A lysine projects from a helix of Helicobacter pylori triose-phosphate isomerase, flanked by phenylalanine, valine and leucine side chains. That patch was the site for a nanobody. Every structure and binding outcome described here was computed, and none was measured.

Target: MTKIAMANFKSAMPIFKSHAYLKELEKTLKPQHFDRVFVFPDFLGLLPNAFLHFTLGAQNAYPKDCGAFTGEITSKHLEELKIHTLLIGHSERRALLKESPSFLKEKFDFFKGKNFKIVYCIGEDLTTREKGFKAVKEFLNEQLENIDLNYSNLIVAYEPIWAIGTKKKRVFRRYLPHAWFFKTNLKSKNALIVWGEREYAKR

Starting nanobody: EVQLVESGGGLVQTGGSLRLSCTASGSIDGIIAMGWYRQVPGTQYELVAGIFLERIIFYEDSVKGRFTISRDNAKNTLYLQMNSLKPEDTGMYYCAGLQLDTLEISWGQGTQVTVSS

Numbering is sequential along each chain, with no antibody scheme. Initially, nanobody Asp29 in CDR1 met that lysine, target Lys137. CDR2 lay along target Leu140, Asn141, Leu144 and Leu149, and CDR3 reached target Arg129, Phe133 and Val136. Each variant was compared with its parent, the best design up to that point.

## Variant 1

Modelling placed D29Y/R55L/D101Y below the parent. Nanobody Asp29, Arg55 and Asp101 had formed hydrogen bonds with target Lys137, Asn141 and Arg129. With all three charges removed, no reliable complex emerged, so the cause could not be traced.

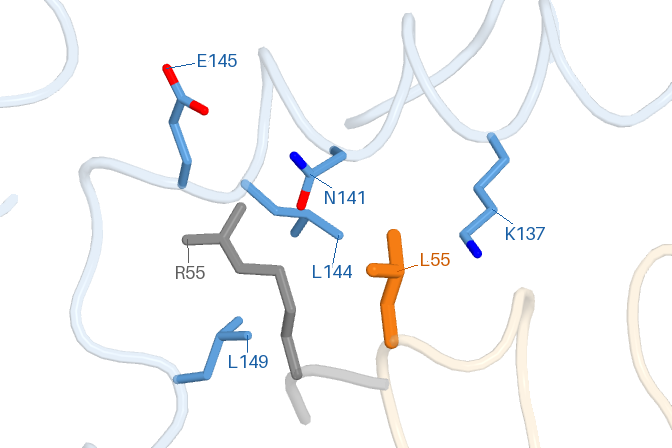
R55L near target Lys137, Asn141 and Leu144, with the old side chain gray, the new one orange and target residues blue. Each close-up shows one of several predicted models, with close polar atoms joined by dashes; the text counts only contacts that most of the models share.

## Variant 2

R55T/F58D/D101K was predicted to be detrimental to binding. The shorter nanobody Thr55 only grazed target Asn141, and Asp58 met target Pro177 as the binder moved. Lys101 kept the backbone hydrogen bond to target Arg129 but brought a like charge, possibly an unwelcome one.

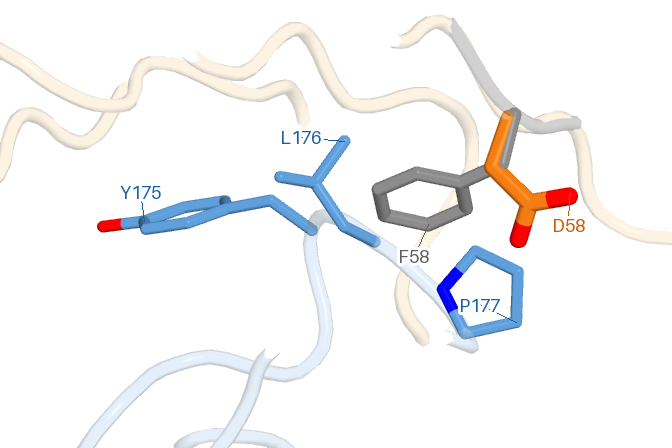
F58D beside target Tyr175, Leu176 and Pro177, with the old binder overlaid on the new pose.

## Variant 3

With L53Y/R55W/L100T, the target was expected to be held more weakly. Nanobody Leu53 had rested against target Lys137 and Leu140, and Leu100 against target Phe133 and Val136. Crowding in CDR2 or lost hydrophobic surface in CDR3 might have been responsible, but no dependable pose was available to check.

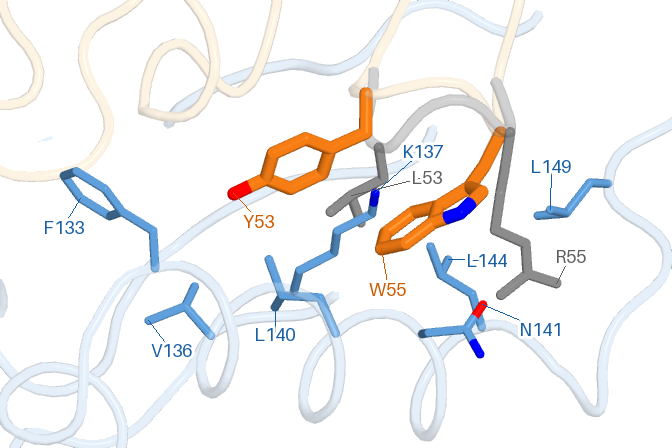
R55W and L53Y near target Lys137, Leu140 and Asn141.

## Variant 4

The predicted call for G30Y/L53I was essentially no change. Nanobody Tyr30, like the glycine, only brushed target Phe133, while Ile53 kept target Leu140 but left Lys137. Nanobody Asp29 lost its hydrogen bond to that lysine, perhaps offset by new CDR1 contacts with target Phe133.

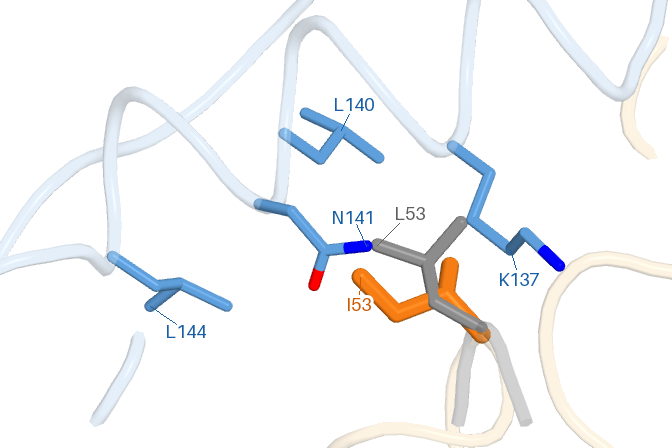
L53I near target Lys137 and Leu140, with the old binder overlaid on the new pose.

## Variant 5

The model flagged L53V/D101I/T102D as probably neutral for affinity. Nanobody Val53 still reached target Leu140, and Asp102 scarcely met target Arg129. Ile101 lost contact with target Phe133 but retained the hydrogen bond to Arg129, since a backbone bond needs no particular side chain.

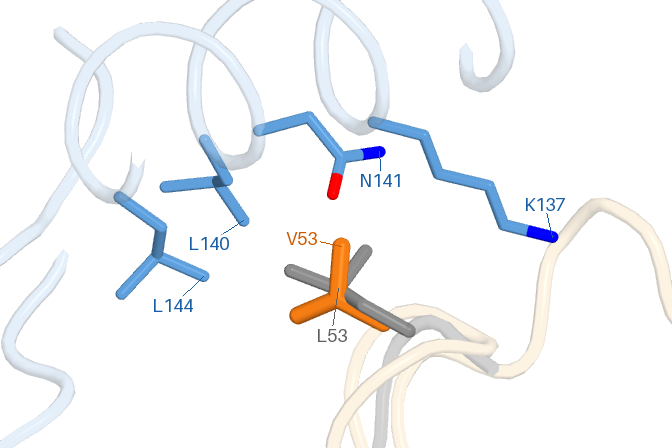
L53V near target Lys137, Leu140 and Asn141.

## Variant 6

Predicted binding improved with I32M/I56T. Nanobody Met32 kept the contact with target Tyr158, while the smaller Thr56 stayed on target Leu149 and released Leu144. Nanobody Phe52 moved from target Ile122 and Tyr158 onto Leu144, and a backbone hydrogen bond from nanobody Leu53 to target Asn141 replaced the bond from Arg55.

The loop may have settled better against the helix, although neither change was tested alone. Both were carried into the new parent.

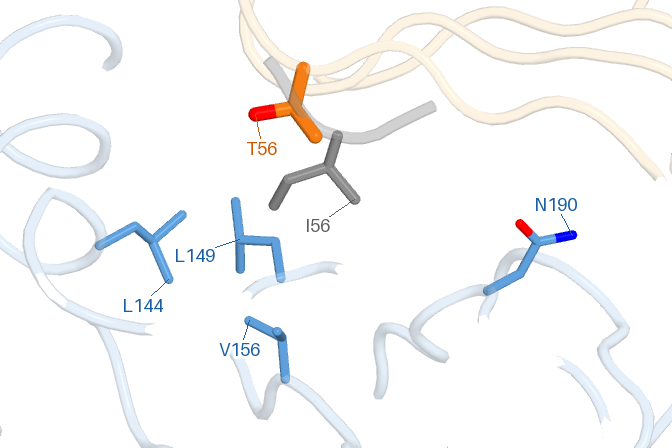
I56T near target Leu144 and Leu149.

## Variant 7

G30N/F58L/L100F ranked below the parent in predicted binding. In CDR3, nanobody Phe100 lay against target Arg129, Gly132, Phe133 and Val136 but missed Tyr158, which the leucine had reached. Nanobody Leu58 gave up target Asn190, and Asn30 added no firm contact. Backbone hydrogen bonds from nanobody Asp29 and Ile31 to target Lys137 disappeared, a plausible cost.

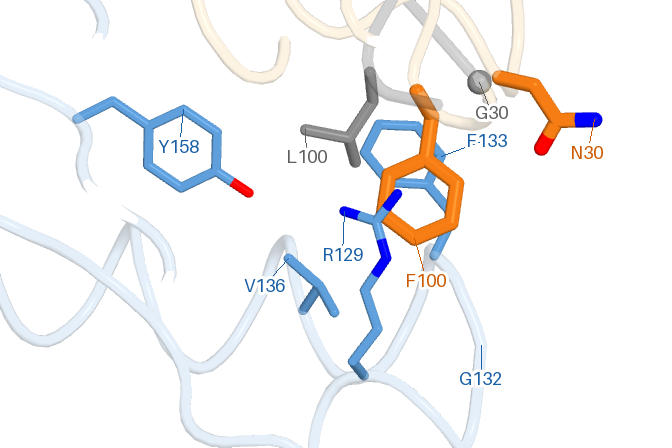
L100F and G30N with target Arg129, Phe133, Val136 and Tyr158.

## Variant 8

E54G/L100F/I105F was computed to be beneficial. This time nanobody Phe100 kept target Phe133, Val136 and Tyr158 and added Lys137 and Leu140, suggesting that the larger ring filled the hydrophobic patch better. Gly54 surrendered the glutamate's salt bridge to target Lys137, but nanobody Asp29 formed one instead, and Asp101 paired with target Arg129. Nanobody Phe105 lost the isoleucine's contact with target Trp180.

The gain could not be assigned to one change, and all three passed into the next parent.

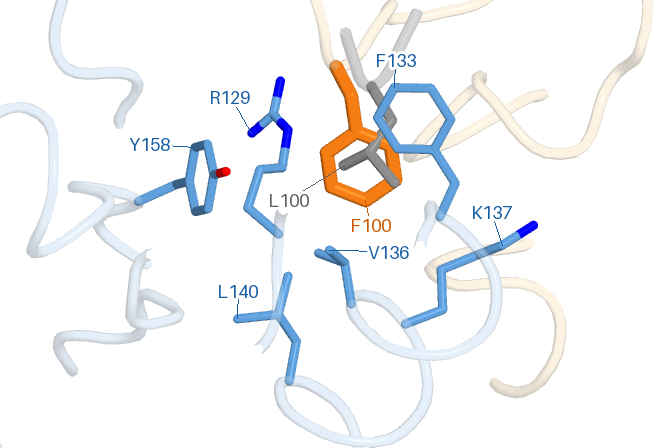
L100F among target Phe133, Val136, Lys137, Leu140 and Tyr158.

## Variant 9

G30N/F58L/Q99L was expected to hold the target far more weakly. Nanobody Leu58 gained target Leu149, Asn30 merely skimmed target Phe133, and position 99 stayed off the interface. The damage seemed indirect: nanobody Asp29 lost target Lys134 and its hydrogen bond to Lys137, while Phe52 left target Leu144.

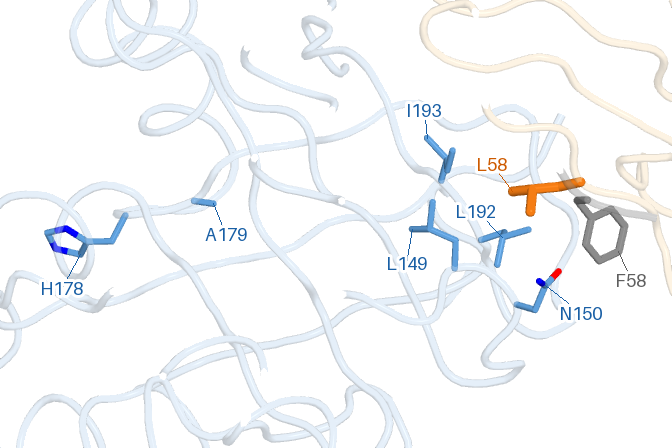
F58L near target Leu149, Asn150 and Ile193.

## Variant 10

For G30N/A33L/F58L, the forecast was a loss. Nanobody Leu33 brushed target Leu186 and Leu58 met target Ile193, but Asp29 again lost its hydrogen bond to target Lys137. Nanobody Phe100 slid from that lysine toward target Arg129. Glycine allows backbone shapes that other residues resist, so replacing it may have disturbed CDR1.

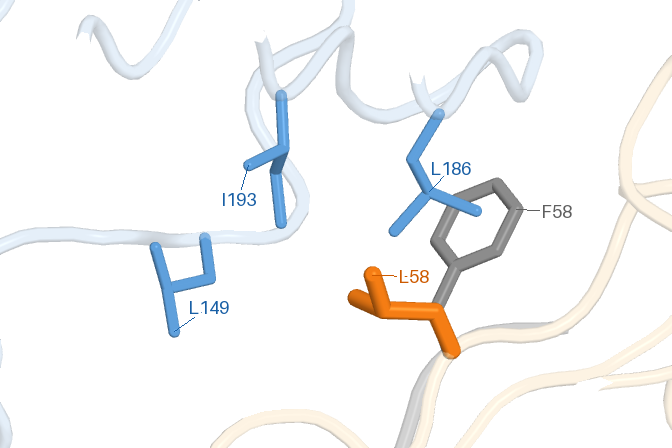
F58L near target Leu149, Leu186 and Ile193, with the old binder overlaid on the new pose.

## Variant 11

L53V/L103Q was flagged for a large predicted drop in affinity. Nanobody Val53 preserved the leucine's contacts with target Leu140 and Asn141. In CDR3, however, polar Gln103 only skirted target Tyr158, where leucine had nestled, and nanobody Asp29 lost both bonds to target Lys137. Since valine had been tolerated in an earlier parent, the glutamine was the likelier cause.

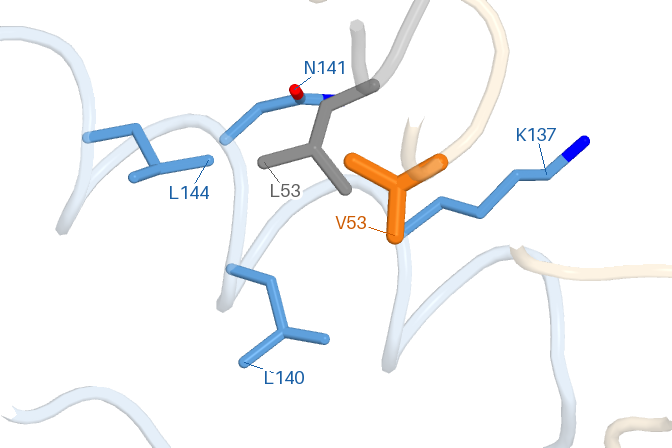
L53V near target Lys137, Leu140 and Asn141.

## Variant 12

Modelled binding was about unchanged with A33L/I57K/F58L. Nanobody positions 33 and 57 made no lasting contact before or after, and Leu58 stayed peripheral, near target Asn190 and Ile193. The main contacts survived, suggesting that F58L alone did not explain the earlier losses.

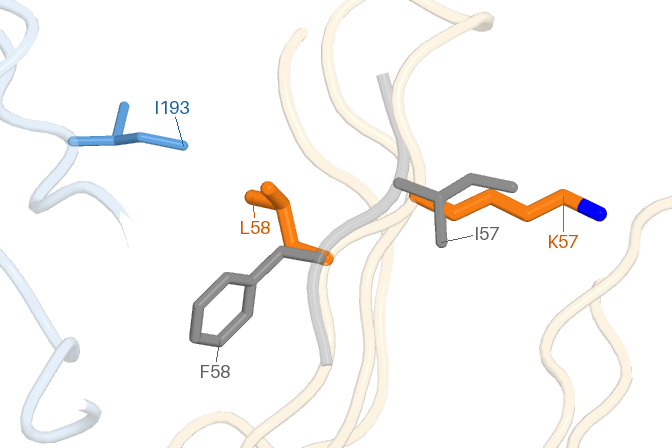
F58L and I57K with target Ile193, the old binder overlaid on the new pose.

## Variant 13

The prediction put I31K/F52L/G54K far below the parent, with no trustworthy complex. Nanobody Ile31 and Gly54 had both bordered target Lys137, so lysines there may have been repelled. Shrinking nanobody Phe52 could also have weakened its contact with target Leu144.

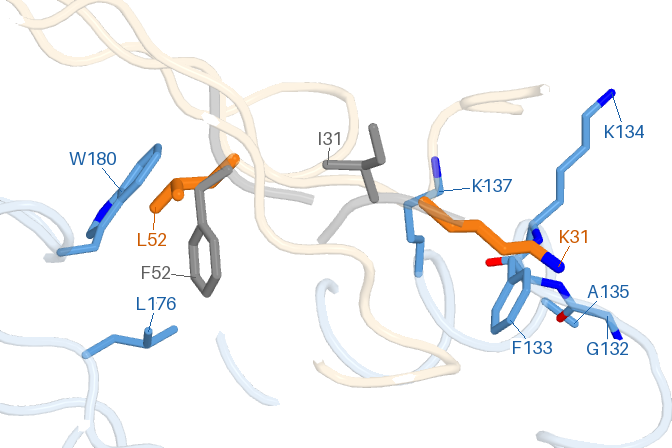
F52L and I31K with target Phe133, Lys134 and Lys137, the variant overlaid on the earlier design's pose.

## Variant 14

I31V/F58L was predicted to be highly detrimental. Nanobody Val31 grazed target Phe133 instead of Lys137, and Leu58 remained marginal. These light contacts hardly explained so large an effect, but the repositioned binder also lost Asp29's hydrogen bond and salt bridge to target Lys137.

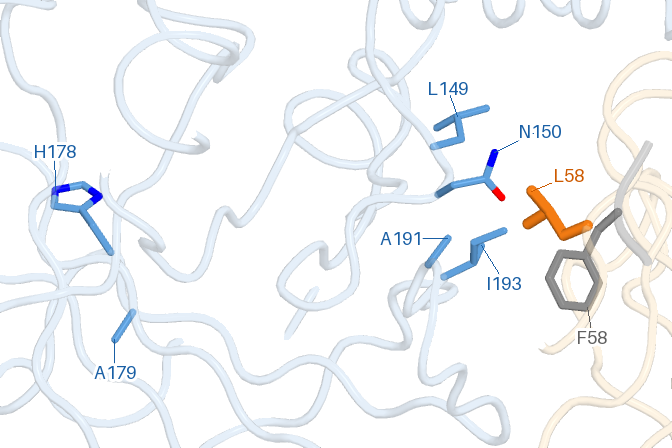
F58L near target Leu149, Asn150 and Ala191.

## Variant 15

With I51L/L53S, the expected hold on the target was much weaker, and no credible pose was found. Nanobody Ile51 had made no stable contact, whereas Leu53 had covered target Leu140 and Asn141. Small, polar serine probably replaced that surface poorly, although position 51 might also have affected the loop's shape.

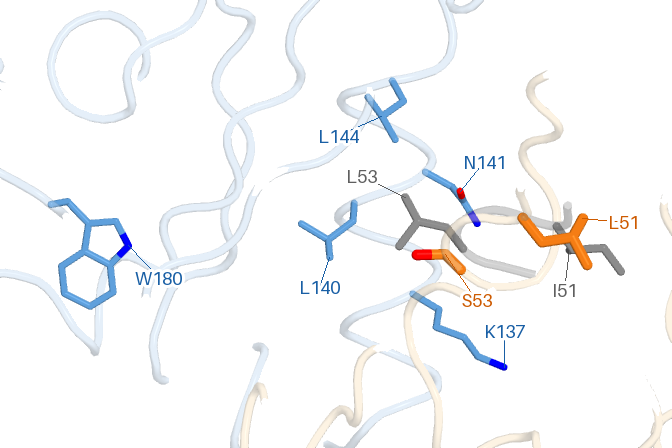
L53S and I51L with target Lys137, Leu140 and Asn141.

## What the predictions favored

The best design was variant 8, carrying I32M/E54G/I56T/L100F/I105F. Its predicted binding was far better than that of the start, with moderate confidence in the interface.

Final nanobody: EVQLVESGGGLVQTGGSLRLSCTASGSIDGIMAMGWYRQVPGTQYELVAGIFLGRTIFYEDSVKGRFTISRDNAKNTLYLQMNSLKPEDTGMYYCAGLQFDTLEFSWGQGTQVTVSS

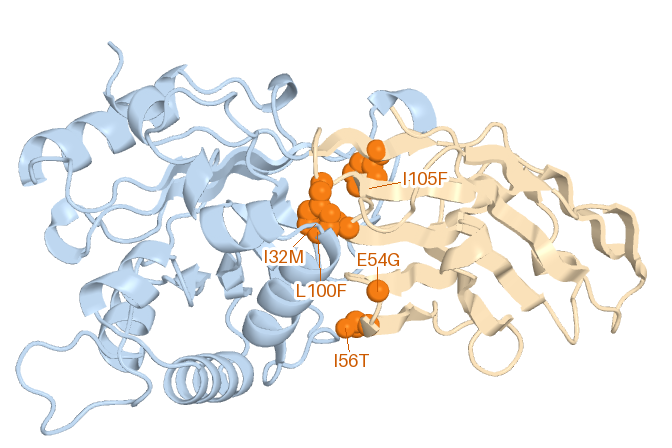
The final complex, with the target pale blue, the nanobody pale orange and the changed side chains as orange spheres.

The predictions favored a hydrophobic center. Nanobody Phe100 spanned target Phe133, Val136, Leu140 and Tyr158, although the ring appeared in a better design only alongside E54G/I105F. Nonpolar Met32 and Leu103 also met target Tyr158. In CDR2, aromatic Phe52 covered target Leu144, aliphatic Leu53 covered Leu140 while its backbone bonded to Asn141, and a small threonine at 56 sufficed against Leu149.

Around that center, the models favored acidic side chains: nanobody Asp29 for target Lys137 and Asp101 for target Arg129. Once the first of these salt bridges had formed, every variant seen to break Asp29's bonds to the lysine fared worse.

The changes to avoid, all judged from combinations, were lysines beside target Lys137, polar replacements at nanobody positions 53, 100 and 103, and G30N or I31V, which accompanied the loss of Asp29's hold. Nanobody positions 33, 57 and 58 could be changed together with little predicted effect.